Target, the UbiC transcription regulator-associated domain-containing protein from Enterococcus: MYKASLKNILTRKEECTMNLSLIPQVGDTLQLREPNKFLLVHGITHIIENESIEFEIFVEPIDRTYWMNEI

Starting minibinder: SRLRLSARISRDLARRVKRILLRVLEREIGPRNIELPEGEDEEVYIIRLKGMGFVSAFRAGENVIINIVTRRARLIDALRRELERHGIRVRVRR

Predicted starting complex, target first:
Amino acid sequence: MYKASLKNILTRKEECTMNLSLIPQVGDTLQLREPNKFLLVHGITHIIENESIEFEIFVEPIDRTYWMNEI
Amino acid sequence: SRLRLSARISRDLARRVKRILLRVLEREIGPRNIELPEGEDEEVYIIRLKGMGFVSAFRAGENVIINIVTRRARLIDALRRELERHGIRVRVRR
């Protein structure tokens, strides 16, 4: 499991933190617990020099229609 | 298949790179297919390519990371060539 901070790419505010079994790639979409909240992954930074690996995942909130039609 | 181009640039190149990206995009896909970023930020932005993908930029330390995702291989090739012509190293991945 990887501990990740999901941050809005434009505001840089943390949307949430979560433990992920697999780190997404740029261009992937993540769905949060709200049924229609989708997050487009724009970038990822790694923290690999400590005993726990942390990631920052920069995301954009999008609606499902955009994800299905644009990416 | 979706292609990805990435670049890691110093902050002092951010304005020039944004201008290069917009120039190439306008030439290759036309201004009507480009949603320009709001505001003047040169280090943090999204450029949406209608029906084709996106460009994103974000700051990482003293650098700006540029990621471009599209299914249009010719667009990736055009962007790579122009960025490299200006001395900007890029990586292209599937």

All structures and outcomes here are computed predictions, not measurements.

In the binder, Gly51, Arg59 and Asn67 hydrogen-bond to target Glu70, Arg12 and His42 respectively, and Ala57 grazes target Ile9. Would G51S+A57I+R59H+N67E be preferred over the incumbent (the best design so far, initially the start)?

Result: No, the incumbent is predicted to bind far better, and it stays. The variant cannot be placed reliably, so no single mutation can be blamed.

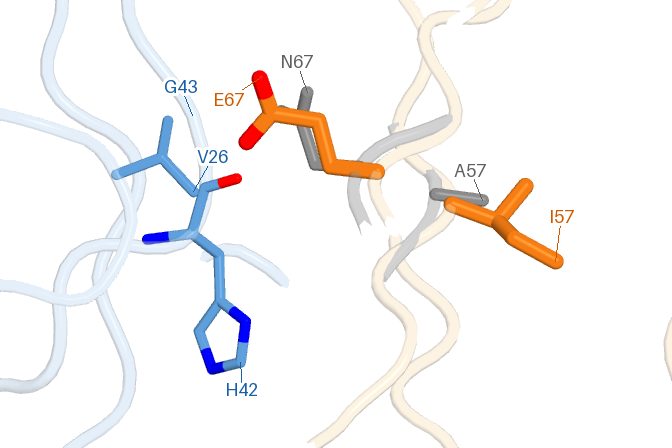
N67E and A57I are laid onto the earlier pose near target Val26, His42 and Gly43, with old side chains gray, new ones orange and target residues blue. Dashes in these pictures mark polar contacts in a single prediction; the discussion ignores those that don't recur across predictions.

Binder Arg2 and Arg48 form salt bridges with target Asp28 and Glu60, while Arg4 and Asn67 hydrogen-bond to target Gln25 and His42. True or false: R2N+R4T+R48Y+N67T changes predicted binding very little.

Result: False; modelled binding deteriorates sharply, with no dependable pose. Losing several polar anchors together is a plausible cause.

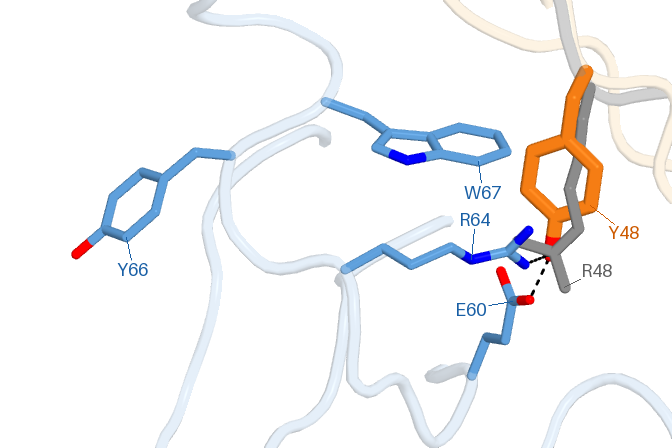
R48Y is shown with target Glu60, Arg64, Tyr66 and Trp67.

On the binder's fourth strand, Phe54 lies against target Val26, Leu40 and His42, and Phe58 against target Ile9, Thr45 and Phe58. Their neighbours Gly53 and Arg59 meet target Glu70 and Arg12. Consider G53L+F54N+F58D+R59D. Does it raise, lower or preserve predicted binding?

Result: It lowers predicted binding greatly, leaving the pose uncertain. Making both aromatic residues small and polar probably removes important hydrophobic packing.

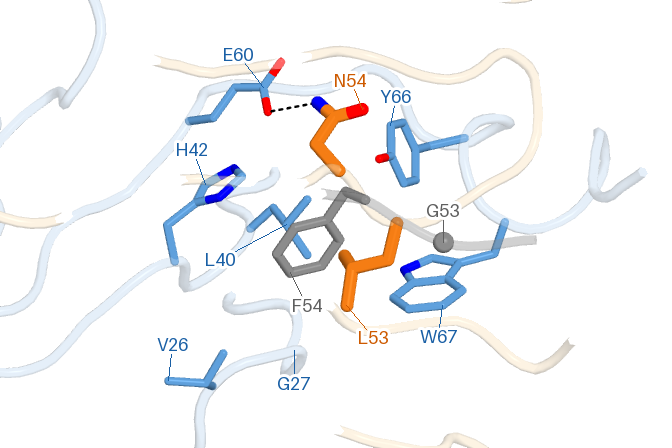
F54N and G53L appear with target residues including Val26, Leu40, His42 and Tyr66.

Pro37, on the binder's second strand, has no consistent target contact. Should P37I be considered a gain-of-binding variant?

Result: Yes, it gains predicted binding and becomes the incumbent. Ile37 only brushes target Leu10 and Glu60, but binder Glu40 gains a backbone-to-backbone hydrogen bond with that leucine. Removing proline's constraint may let the strand and following loop settle better.

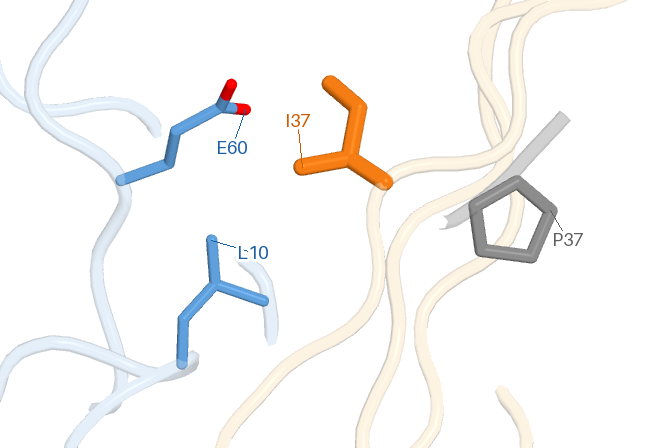
P37I is shown beside target Leu10 and Glu60.

Asn67, on the binder's fifth strand, rests against target Val26 and hydrogen-bonds to the backbone of target His42. Does N67T strengthen the binder's hold?

Result: No, computed binding gets weaker. Thr67 hardly reaches either residue, suggesting that it is too short to replace the amide's hydrogen bond.

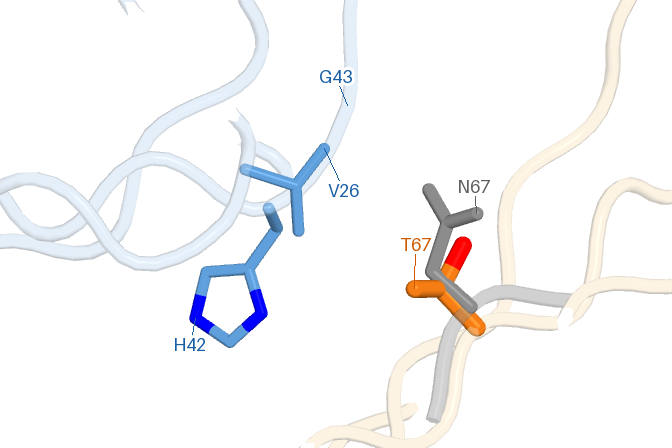
N67T appears with target Val26, His42 and Gly43.

Ser56, on the binder's fourth strand, sits against target His42 and hydrogen-bonds to it. Can you tell me whether S56V improves or worsens predicted binding?

Result: It worsens predicted binding greatly. Valine packs against target Ile9 and His42, but the serine's hydrogen bond disappears, as does binder Glu40's backbone bond. Nonpolar contact seems a poor substitute for this hydroxyl.

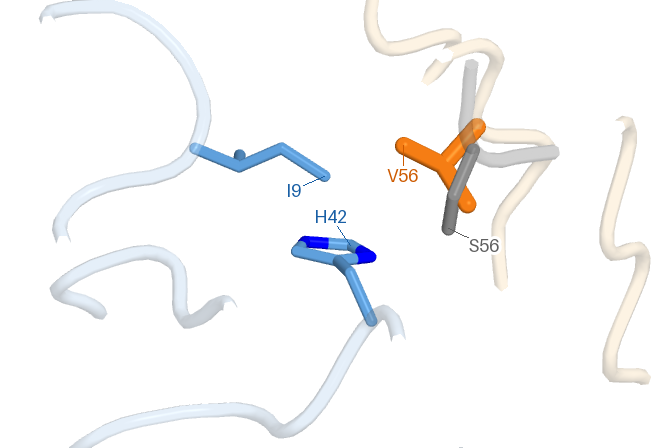
S56V is shown with target Ile9 and His42.

Binder Arg48 pairs with target Glu60, Phe54 and Phe58 cover nonpolar target patches, and Asn67 bonds to target His42. Would R48Y+F54R+F58Y+N67R be preferred over the incumbent?

Result: No, the incumbent is expected to bind far better. No trustworthy pose emerges, though placing two arginines near target Val26 while removing a salt bridge may be costly.

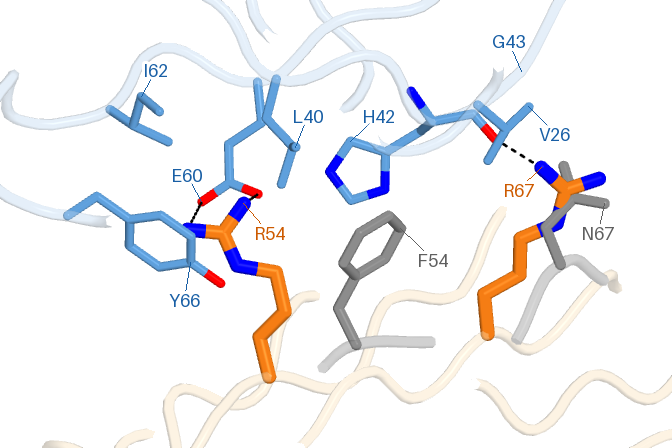
F54R and N67R appear with target residues including Val26, Leu40 and His42.

S56D replaces the binder hydroxyl that bonds to target His42 with a carboxylate. True or false: this changes predicted binding very little.

Result: False; modelled binding deteriorates severely. Asp56 still bonds to the histidine, but the pose shifts. Despite new contacts elsewhere, binder Glu40, Gly51 and Phe54 lose their links to target Leu10, Glu70 and Val26 respectively. The site apparently needs a small, neutral hydrogen-bonding partner.

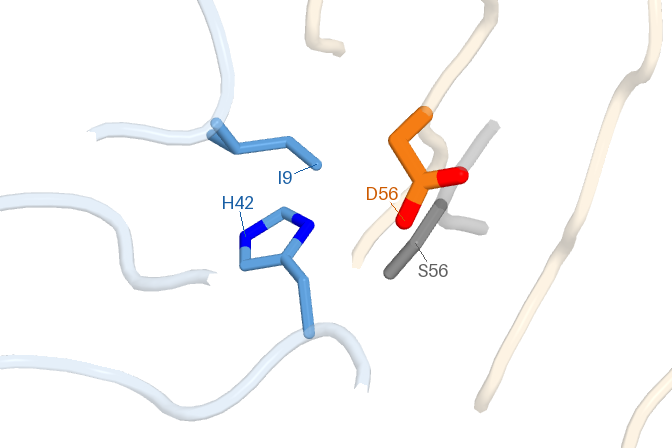
S56D is shown with target Ile9 and His42.

Glu38, on the binder's second strand, only skims target Leu10. Consider E38P. Does it raise, lower or preserve predicted binding?

Result: It preserves predicted binding, and the incumbent stays. Proline makes the same faint contact, suggesting that this side chain contributes little. Binder Arg2 loses its salt bridge to target Asp28 without evident cost.

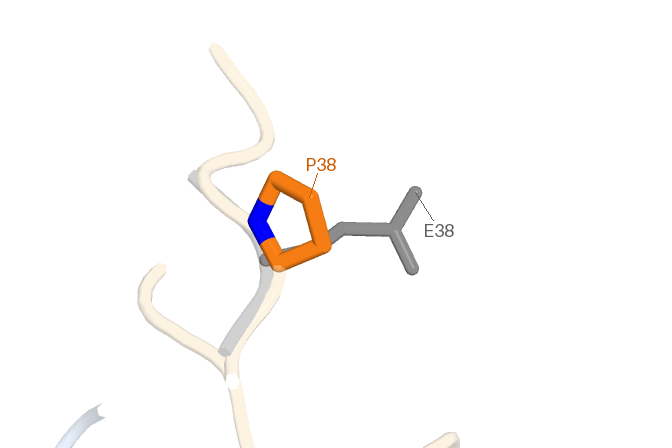
E38P is shown with no target residue close enough to draw.

Asp12, in the binder's first helix, makes no lasting contact with the target. Should D12S be considered a gain-of-binding variant?

Result: Yes, it gains computed binding and is carried forward with P37I. Ser12 has no steady contact either. Elsewhere, binder Arg4 and Val69 gain contacts with target Val26, and binder Arg93 bonds to target Gln25, while the Arg2 salt bridge goes. The effect seems indirect, and local contacts do not explain it.

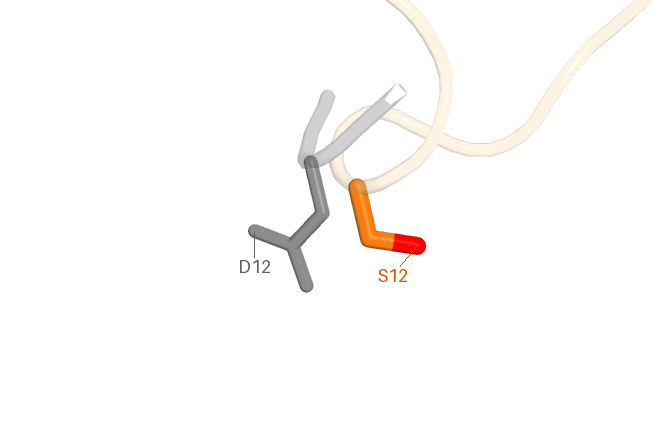
D12S is shown with no target residue within drawing range.

Binder Glu38 and Tyr45 lightly touch target Leu10, Leu49 grazes target Glu70, and Phe54 nestles against target Val26, Gly27, Leu40 and His42. Does E38F+Y45D+L49H+F54I strengthen the binder's hold?

Result: No, predicted binding gets much weaker, and the pose is unresolved. Isoleucine may not cover the ring's patch, and polar replacements on the third strand could disturb the binder's fold.

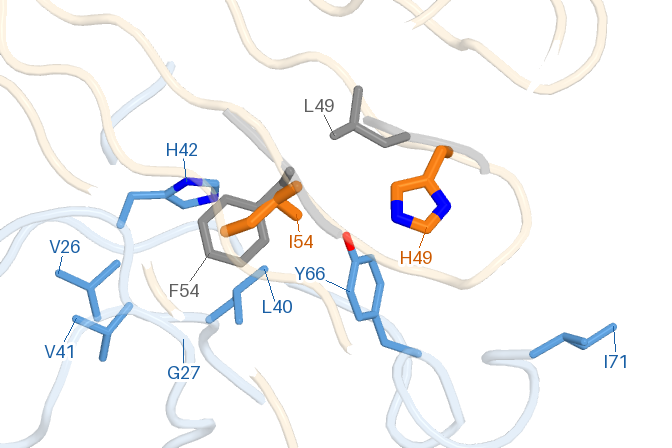
F54I and L49H appear with target residues including Val26, Leu40, His42 and Ile71.

In the binder's loops, Arg2 bonds to the backbone of target Gly27 and Val44 leans on target Leu10. Binder Asp41 and Glu84 have no regular target partners. Does R2K+D41E+V44A+E84R improve or worsen predicted binding?

Result: It improves predicted binding, and all four mutations join the incumbent. Lys2, Glu41 and Ala44 touch the target only lightly, and Arg84 has no steady contact. Binder Glu40 now packs against target Thr11, hinting at a better-seated loop, but no mutation can be credited alone.

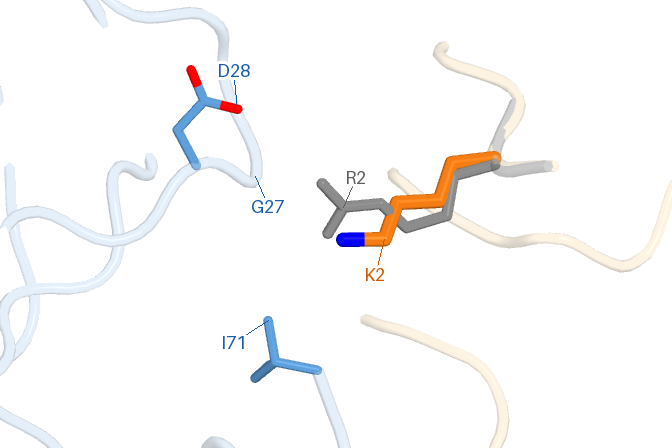
R2K is shown near target Gly27, Asp28 and Ile71.

Binder Arg48 pairs with target Glu60 and rests on target Tyr66, while Gly51's backbone bonds to target Glu70. Binder Glu41 and Ala57 make only glancing contacts. Would E41Q+R48K+G51E+A57I be preferred over the incumbent?

Result: No, the incumbent is predicted to bind better. Lys48 keeps the salt bridge, but the tyrosine packing and the bond from position 51 vanish. These losses may outweigh a new salt bridge between binder Glu43 and target Arg12.

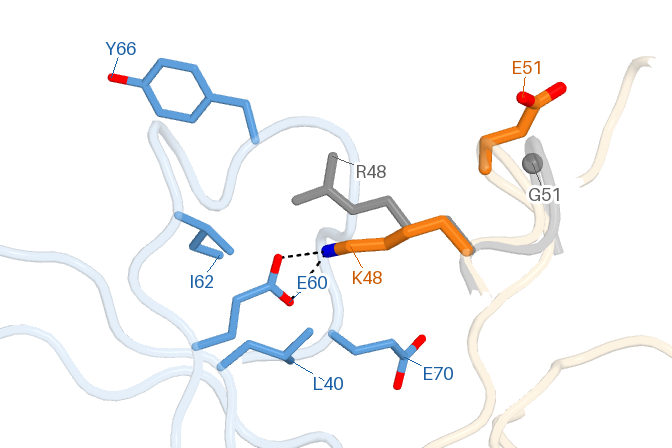
R48K and G51E appear with target residues including Glu60, Tyr66 and Glu70.

Gly39, in a binder loop, just reaches target Leu10. True or false: G39L changes predicted binding very little.

Result: False; computed binding falls steeply. Leu39 packs against target Ile9 and new salt bridges form, but binder Glu40 loses its hold on target Leu10 and Thr11, and binder Ile46 stops packing against that leucine. The loop probably depends on glycine's small size or flexibility.

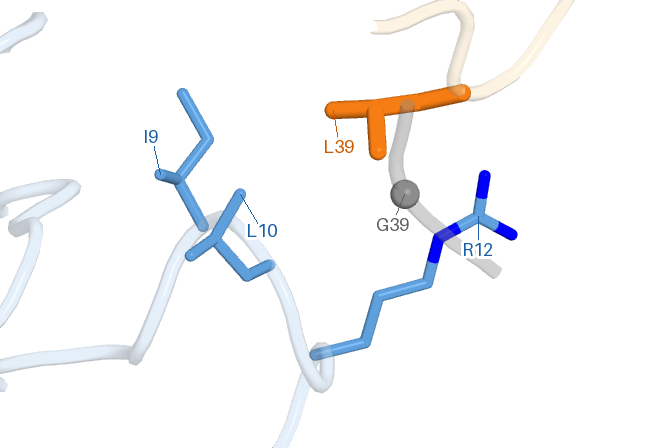
G39L is shown with target Ile9, Leu10 and Arg12.

Binder Arg4 hydrogen-bonds to target Gln25 and Val26, Glu38 and Ala44 brush target Leu10, and Arg59's backbone bonds to target Arg12 despite their like charges. Consider R4N+E38V+A44I+R59D. Does it raise, lower or preserve predicted binding?

Result: It lowers predicted binding greatly. Asp59 forms a salt bridge with target Arg12, and Val38 and Ile44 remain peripheral. However, Asn4 loses the arginine's hydrogen bonds and binder Val69 comes off target Val26, which may cost more than the charge pairing returns.

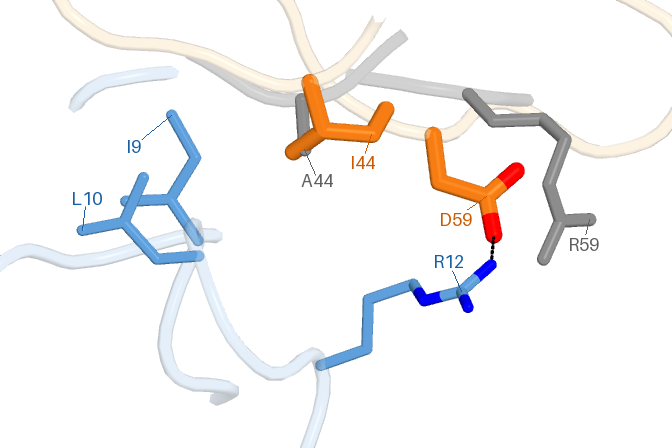
R59D and A44I appear with target Ile9, Leu10 and Arg12.

Binder Arg4 and Val69 engage the target loop around Val26, Ala57 skims target Ile9, and binder Phe58 covers target Ile9, Gly43, Thr45 and Phe58. Should R4K+A57V+F58M+V69M be considered a gain-of-binding variant?

Result: No, it suffers a large loss of modelled binding. Lys4 and Val57 have no steady contacts, Met58 misses target Gly43 and Thr45, and Met69 moves to target Gly27. Lost hydrogen bonds and thinner packing probably both contribute.

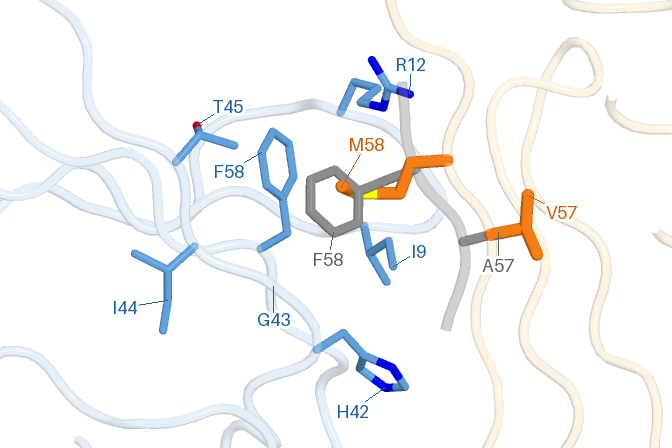
F58M and A57V appear with target residues including Ile9, Gly43, Thr45 and Phe58.

Binder Glu38 still makes only marginal contact with target Leu10. Does E38D strengthen the binder's hold?

Result: No, predicted binding stays roughly where it was, and the mutation is not kept. Aspartate touches the leucine just as lightly, while binder Ile37 packs against it. As with proline, the position appears tolerant.

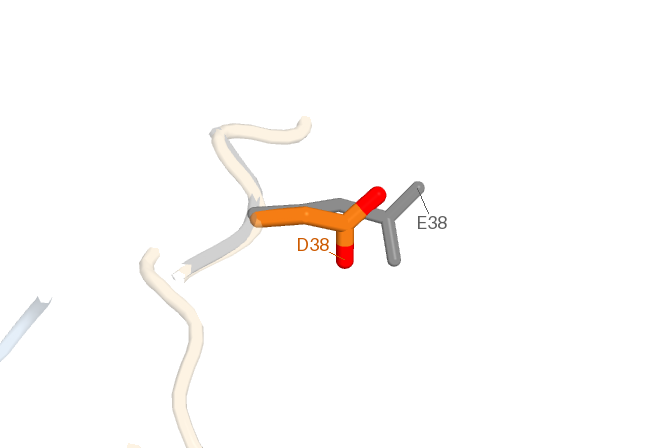
E38D is shown with no target residue near enough to include.

The best design overall carries R2K+D12S+P37I+D41E+V44A+E84R and is predicted to bind far better than the start: SKLRLSARISRSLARRVKRILLRVLEREIGPRNIELIEGEEEEAYIIRLKGMGFVSAFRAGENVIINIVTRRARLIDALRRELRRHGIRVRVRR

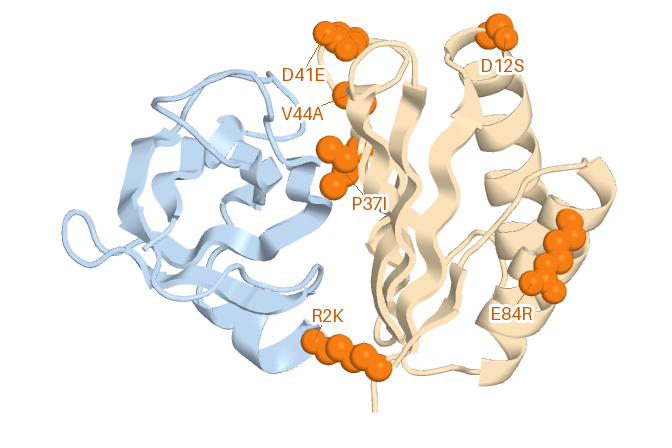
The final complex shows the target in pale blue and the binder in pale orange, with side chains that differ from the start as orange spheres.

What does this target want from a binder? The predictions favor hydrophobic strand residues interspersed with precisely placed polar ones. Binder Ile46, Phe54 and Phe58 cover the surface around target Ile9, Leu10, Val26, Leu40 and His42. Every variant replacing either phenylalanine fares far worse, though each also carries other mutations. Single mutations give firmer support for small, neutral Ser56 and the Asn67 amide, both bonding to target His42.

Around that centre, the predictions favor binder Arg4 reaching target Gln25 and Val26, Val69 against target Val26, Arg48 meeting target Glu60 and Tyr66, and Gly51 bonding to target Glu70. They also favor isoleucine over proline at binder position 37 and glycine at 39, which accompany Glu40's backbone bond to target Leu10. They argue against bulk at binder position 39, a nonpolar or acidic side chain at 56, and trading established hydrogen bonds and packing for new salt bridges.